We start with a 77-residue helical minibinder and its target, the bacterial hydrogenase assembly chaperone HypC/HupF.

Here is the target: MCLAIPAKIIKINKNVAEIESLGVKKEVDISLTPEAKVGNFVIVHAGFAIQIINEEDATFIQNYWKKYFYEGKN

And here is the starting design: SMYIRRLAERIVRRMARVSPRMAREAKRLLREVVKRGEEDPEAVEEFLEELLDHAERHHSRSALTAVIIAIEAFLAQ

Modelled complex:
């Protein structure tokens, strides 16, 4: 079972976006979500952004991820 | 517990108003959450109350996605 952790788009170049989630950066393809913009949160699957979600929903998900899988830092 | 079952049913009904397909997926997953209520009813009640509050305040597919992922996170612990 895979957990979908939302990530924030911080930079876009054509169909490639740099995203950040919980301090980790990576690149994803946004061709399936062409309306995505810097500052949007996305759900990623198989290296693709598959859904844009708003910040409140992204925060709701991230809080459960933090709560259940303990970060270990103050 | 009847209260835990009622919370799960309310969540599914709220989600079904936005997407019946996503509500069916949530219903399937929530059966496992309800089972955990036999061992830890307080944790399950609190979790379901938070899900219901979110589902009641937000009526978008984005919000439904957030609810489903939260259920998956709860079950993965």
């Amino acid at each position: 079972m895979c957990l979908a952790i939302p990530a924030k788009i911080i930079k876009i170049n054509k169909n490639v976006a740099e995203i950040e989630s919980l301090g980790v950066k990576k690149e994803v393809d946004i061709s399936l979500t062409p309306e995505a913009k810097v500052g949007n949160f996305v759900i990623v699957h198989a290296g693709f952004a598959i859904q844009i979600i708003n910040e409140e929903d992204a925060t709701f998900i991230q809080n459960y991820w933090k709560k259940y899988f303990y970060e270990g830092k103050n | 517990s009847m209260y835990i079952r009622r919370l799960a049913e309310r969540i599914v009904r709220r989600m079904a108003r936005v997407s019946p397909r996503m509500a069916r997926e949530a219903k399937r997953l929530l059966r496992e959450v309800v089972k955990r209520g036999e061992e830890d009813p307080e944790a399950v009640e609190e979790f379901l109350e938070e899900l219901l509050d979110h589902a009641e305040r937000h009526h978008s597919r984005s919000a439904l996605t957030a609810v489903i992922i939260a259920i998956e996170a709860f079950l993965a612990q």

Every structure and every change in binding you will meet is computed, not measured.

The binder lays its third and fourth helices against the target. From helix 3, F47, E50, L51 and H54 meet the target's D57, F60 and Y64. Helix 4 runs from the target's Q51 and I53, past I61, to Y68. Each variant is made from the best design so far, which we call the template.

## H54→T and A70→L

Binder H54 hydrogen-bonds to target D57 and leans on F60, while binder A70 rests against target Y64. Together, these mutations sharply weaken predicted affinity. No reliable pose emerges, so a lost bond and a crowding leucine are only possibilities. We keep the template.

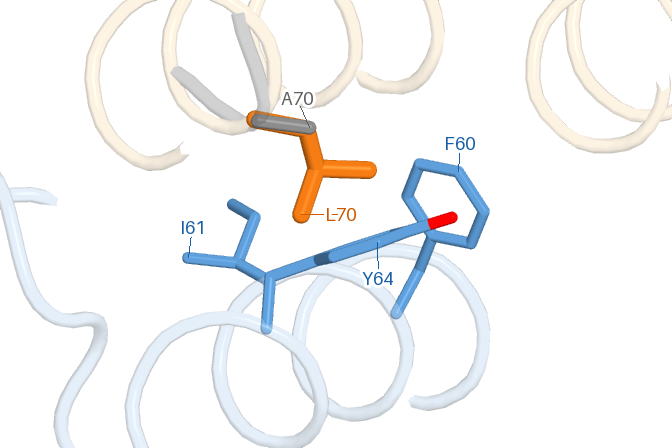
A70→L is laid onto the template's pose, with the old side chain gray, the new one orange, and target F60, I61 and Y64 blue. Each close-up shows one of several predicted models, with close polar atoms joined by dashes; the text follows the consensus of the predictions, so the two can differ.

## I69→V

Binder I69 sits against target A4, I43 and I61. Predicted affinity after the mutation stands about level with the template's, so isoleucine stays. Valine keeps only target I61, but binder A70 gains target F60, which may compensate.

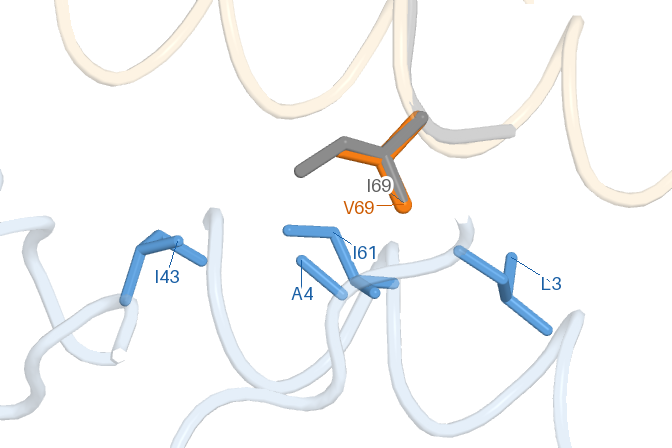
I69→V appears with target L3, A4, I43 and I61.

## V44→A

Binder V44, in helix 3, makes no lasting contact with the target. The effect on modelled binding is favorable, and A44 joins the template. Alanine makes no lasting contact either, so the interface offers no explanation.

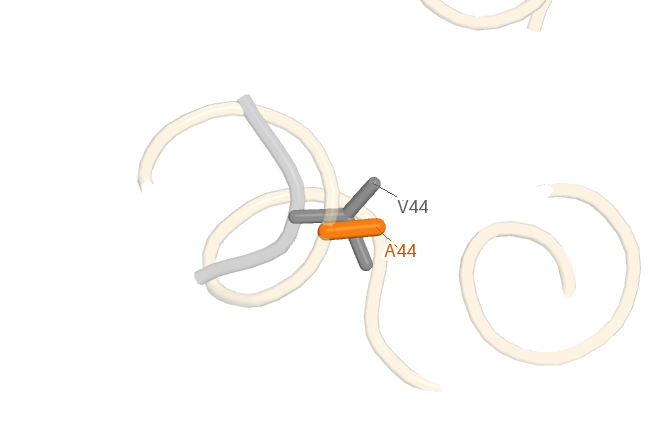
V44→A has no target residue near enough to draw.

## A76→V

Near the end of helix 4, binder A76 grazes target L3 and F69. This mutation greatly weakens predicted affinity, and we drop it. The variant cannot be placed with confidence; perhaps a branched side chain lacks room here.

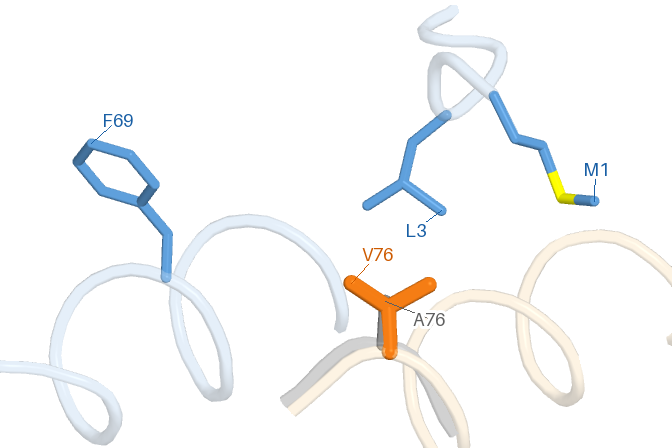
A76→V is shown beside target M1, L3 and F69.

## I69→G

Back to binder I69, which in this template touches target A4 and I61. With glycine, computed affinity stands above the template's, and we carry G69 forward. Glycine only brushes target L3 and I61, but binder T65 gains target I43 and I53, and binder A73 gains target W65, although binder E72 loses target M1. Removing the side chain may let helix 4 settle in a way that trimming it to valine does not.

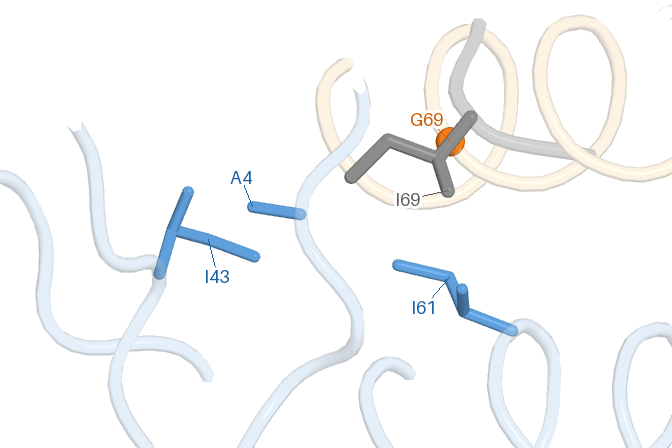
I69→G appears with target A4, I43 and I61.

## E25→D

Over in helix 2, binder E25 just reaches target M1. The predicted effect on binding is neutral, and we keep glutamate. The shorter aspartate holds no steady contact, but there was probably little to lose.

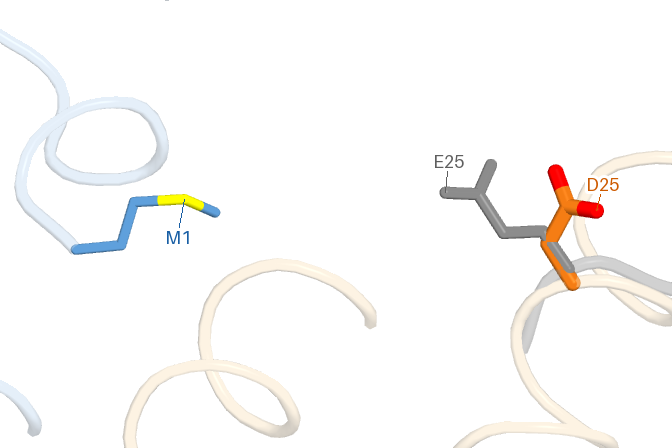
E25→D is shown with target M1.

## M22→Q

Binder M22, also in helix 2, has no regular partner on the target. The mutation leaves expected affinity about as it is, so methionine stays. Glutamine finds no partner either, which may be why the added polarity matters little.

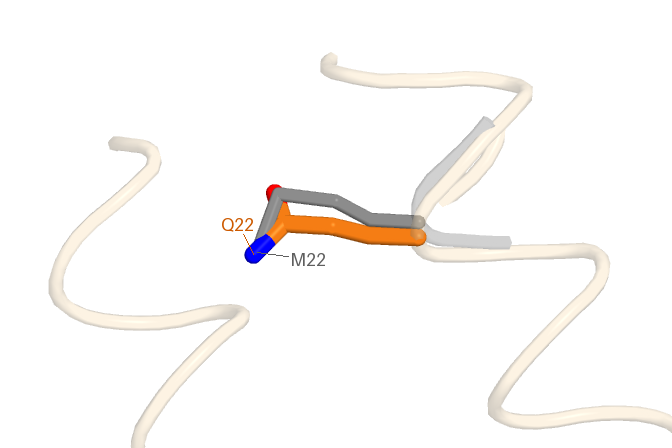
M22→Q is drawn with no target residue in range.

## H58→N and T65→A

The binder's loop residue H58 hydrogen-bonds to target E56. Binder T65 lies against target I43, Q51 and I53, and hydrogen-bonds to that glutamine. Predicted affinity after this pair falls far below the template's, and we discard it. Both bonds disappear: asparagine merely skims target E56, and alanine skims Q51, I53 and I61. Either loss could be responsible.

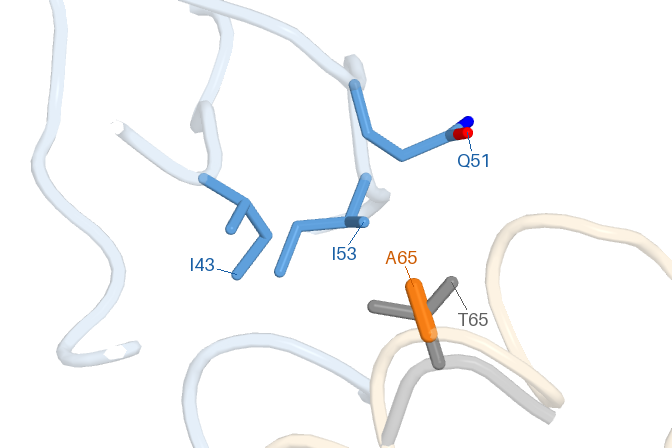
T65→A appears with target I43, Q51 and I53.

## A73→T

Binder A73 nestles among target Y64, W65 and Y68. The effect on computed binding is detrimental, so alanine stays. Threonine trades target Y68 for F69, and binder A76 loses target W65. A larger side chain plausibly disturbs the fit against these rings.

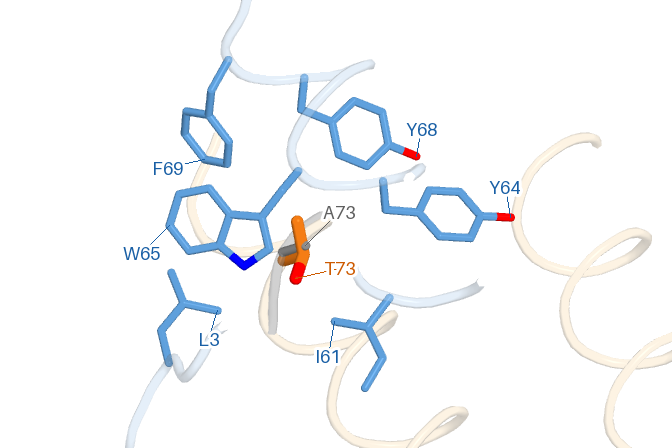
A73→T is shown among target L3, I61, Y64, W65, Y68 and F69.

## R61→E and L64→T

Early in helix 4, binder R61 lightly touches target Q51, and binder L64 has no steady contact. The pair improves predicted affinity, and both enter the template. Their own contacts are unchanged. Elsewhere, binder E25 now rests on target M1, binder H58 on target E56, and binder E72 hydrogen-bonds to the backbone of target C2. The benefit looks indirect, and we cannot assign it to either mutation.

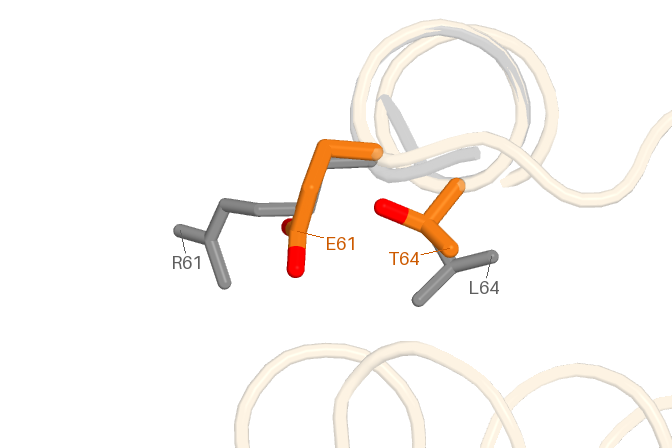
R61→E and L64→T have no target residue close enough to show.

## E61→P and G69→D

Binder E61 grazes target Q51, and binder G69 grazes target L3, I61 and W65. Modelled affinity afterward stands far below the template's, so we take neither. Proline still grazes target Q51. Aspartate presses on target L3 and I61 and hydrogen-bonds to W65, while binder T65 loses target I53. Burying a charge among greasy residues may be costly, though proline could also disturb the helix.

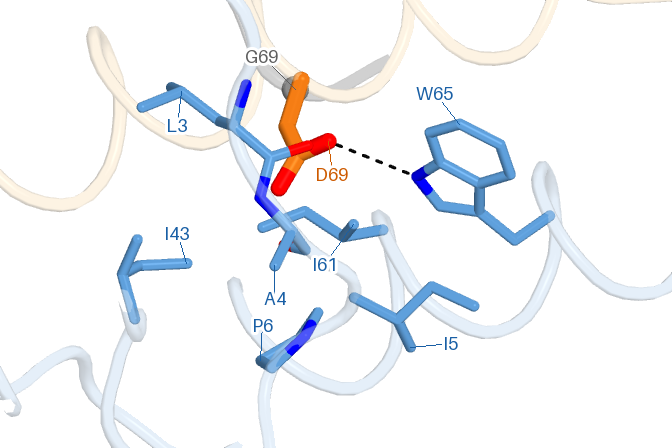
G69→D appears with target L3, A4, I5, P6, I43, I61 and W65.

## A73→F

Again we take binder A73, beside target Y64, W65 and Y68. The predicted effect on binding is unfavorable, and the template holds. Phenylalanine adds target L3, I61 and F69 but gives up Y68. Meanwhile binder E25 loses target M1, and binder I68 loses target L3. As with threonine, extra bulk seems to displace other contacts.

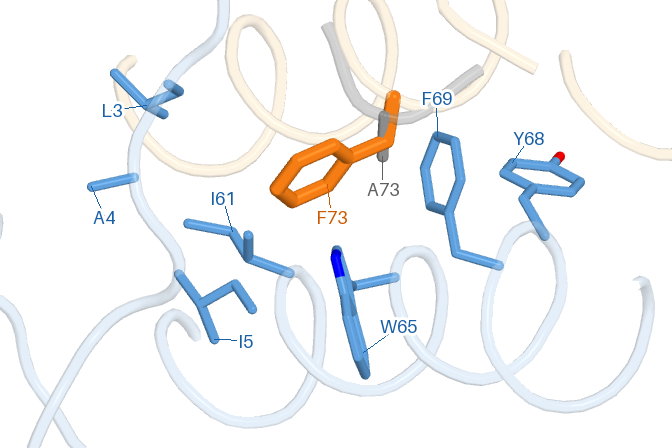
A73→F is shown among target L3, A4, I5, I61, W65, Y68 and F69.

## S62→T

Binder S62 touches target I53 and hydrogen-bonds to target D57 and the backbone of N54. The mutation weakens expected affinity, so we keep serine. Threonine retains the first two contacts but loses the backbone bond, and binder T65 slips off target I53. The added methyl probably crowds this corner.

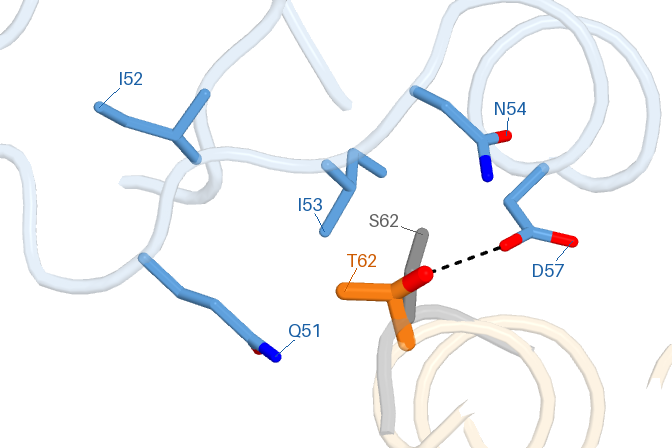
S62→T appears with target Q51, I52, I53, N54 and D57.

## F74→Y

Binder F74 lies against target Y68. Computed affinity with tyrosine is roughly level with the template's, and phenylalanine stays. The ring makes the same contact, so the hydroxyl apparently adds little.

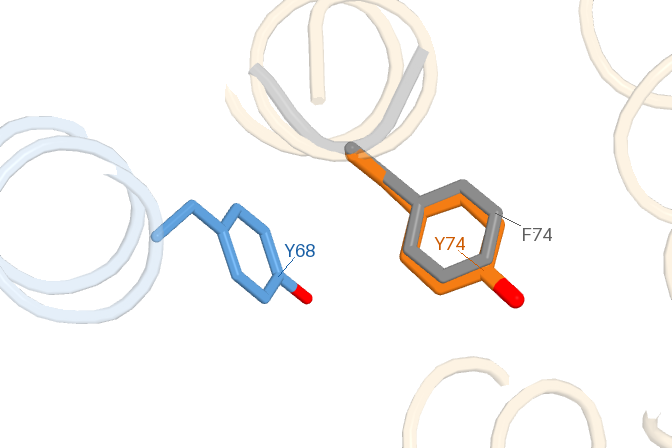
F74→Y is shown beside target Y68.

## H54→R

Binder H54, you recall, bonds to target D57 and leans on F60. The effect on predicted binding is detrimental, and we keep histidine. Arginine holds target F60, forms salt bridges with E56 and D57, and bonds to the E56 backbone. But binder H58 loses target E56, and binder E25 loses target M1. The new bridges may not repay what they displace.

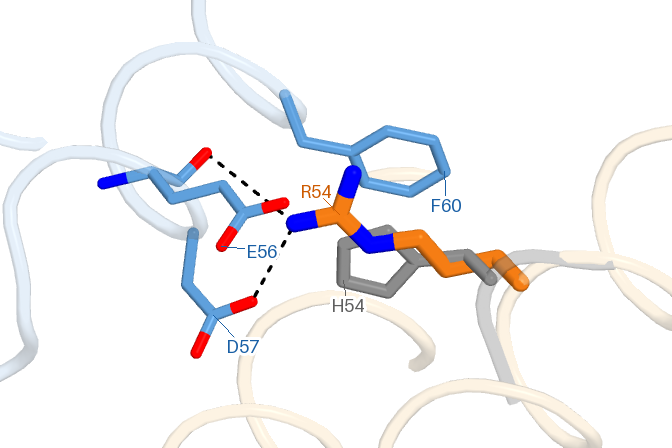
H54→R appears with target E56, D57 and F60.

## E50→R and E72→R

Binder E50 hydrogen-bonds to target Y64, while binder E72 lies along target C2 and L3 and bonds to their backbone. Reversing both charges severely weakens modelled affinity, and the template stands. Binder R50 sits near the target's positive K67, binder R72 only brushes target W65, and binder E25 and I68 lose target M1 and L3. Repulsion and lost bonds may both contribute.

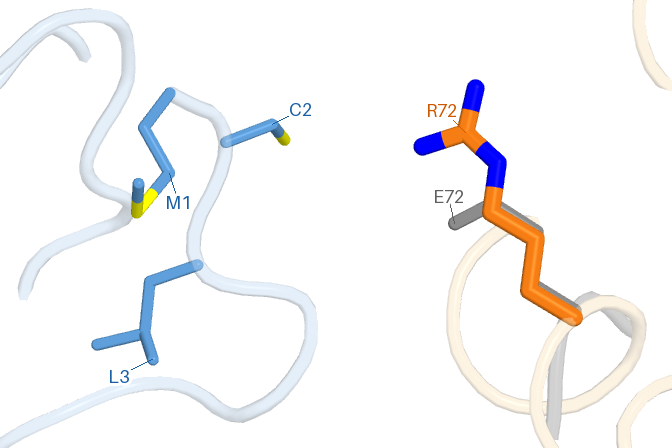
E72→R is shown with target M1, C2 and L3.

## The resulting design

The best design carries V44→A, R61→E, L64→T and I69→G. It is predicted to bind far better than the start, with a confidently modelled interface.

Here is its sequence: SMYIRRLAERIVRRMARVSPRMAREAKRLLREVVKRGEEDPEAAEEFLEELLDHAERHHSESATTAVIGAIEAFLAQ

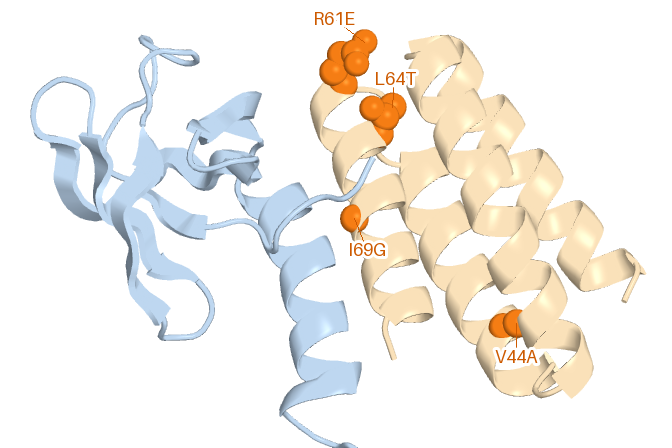
The whole complex shows the target in pale blue, the binder in pale orange, and side chains that differ from the start as orange spheres.

So what does this target want? Along the binder's helix 4, the predictions favor small residues: glycine at 69 and alanine at 73 and 76, which likely let it sit close. Binder F47, L51, A70 and F74 cover the target's F60, Y64 and Y68, and tyrosine serves about equally at binder position 74.

Around that hydrophobic center, they favor keeping the hydrogen bonds: binder H54 and S62 to target D57, binder H58 to target E56, binder T65 to target Q51, binder E50 to target Y64, and binder E72 to the target's N-terminal backbone. Binder E61 and T64 are favored as a pair.

They disfavor extra bulk at binder positions 62, 73 and 76, and arginine at 54. With less certainty, since these mutations came in pairs, they also argue against aspartate at 69 and positive charge at 50 and 72.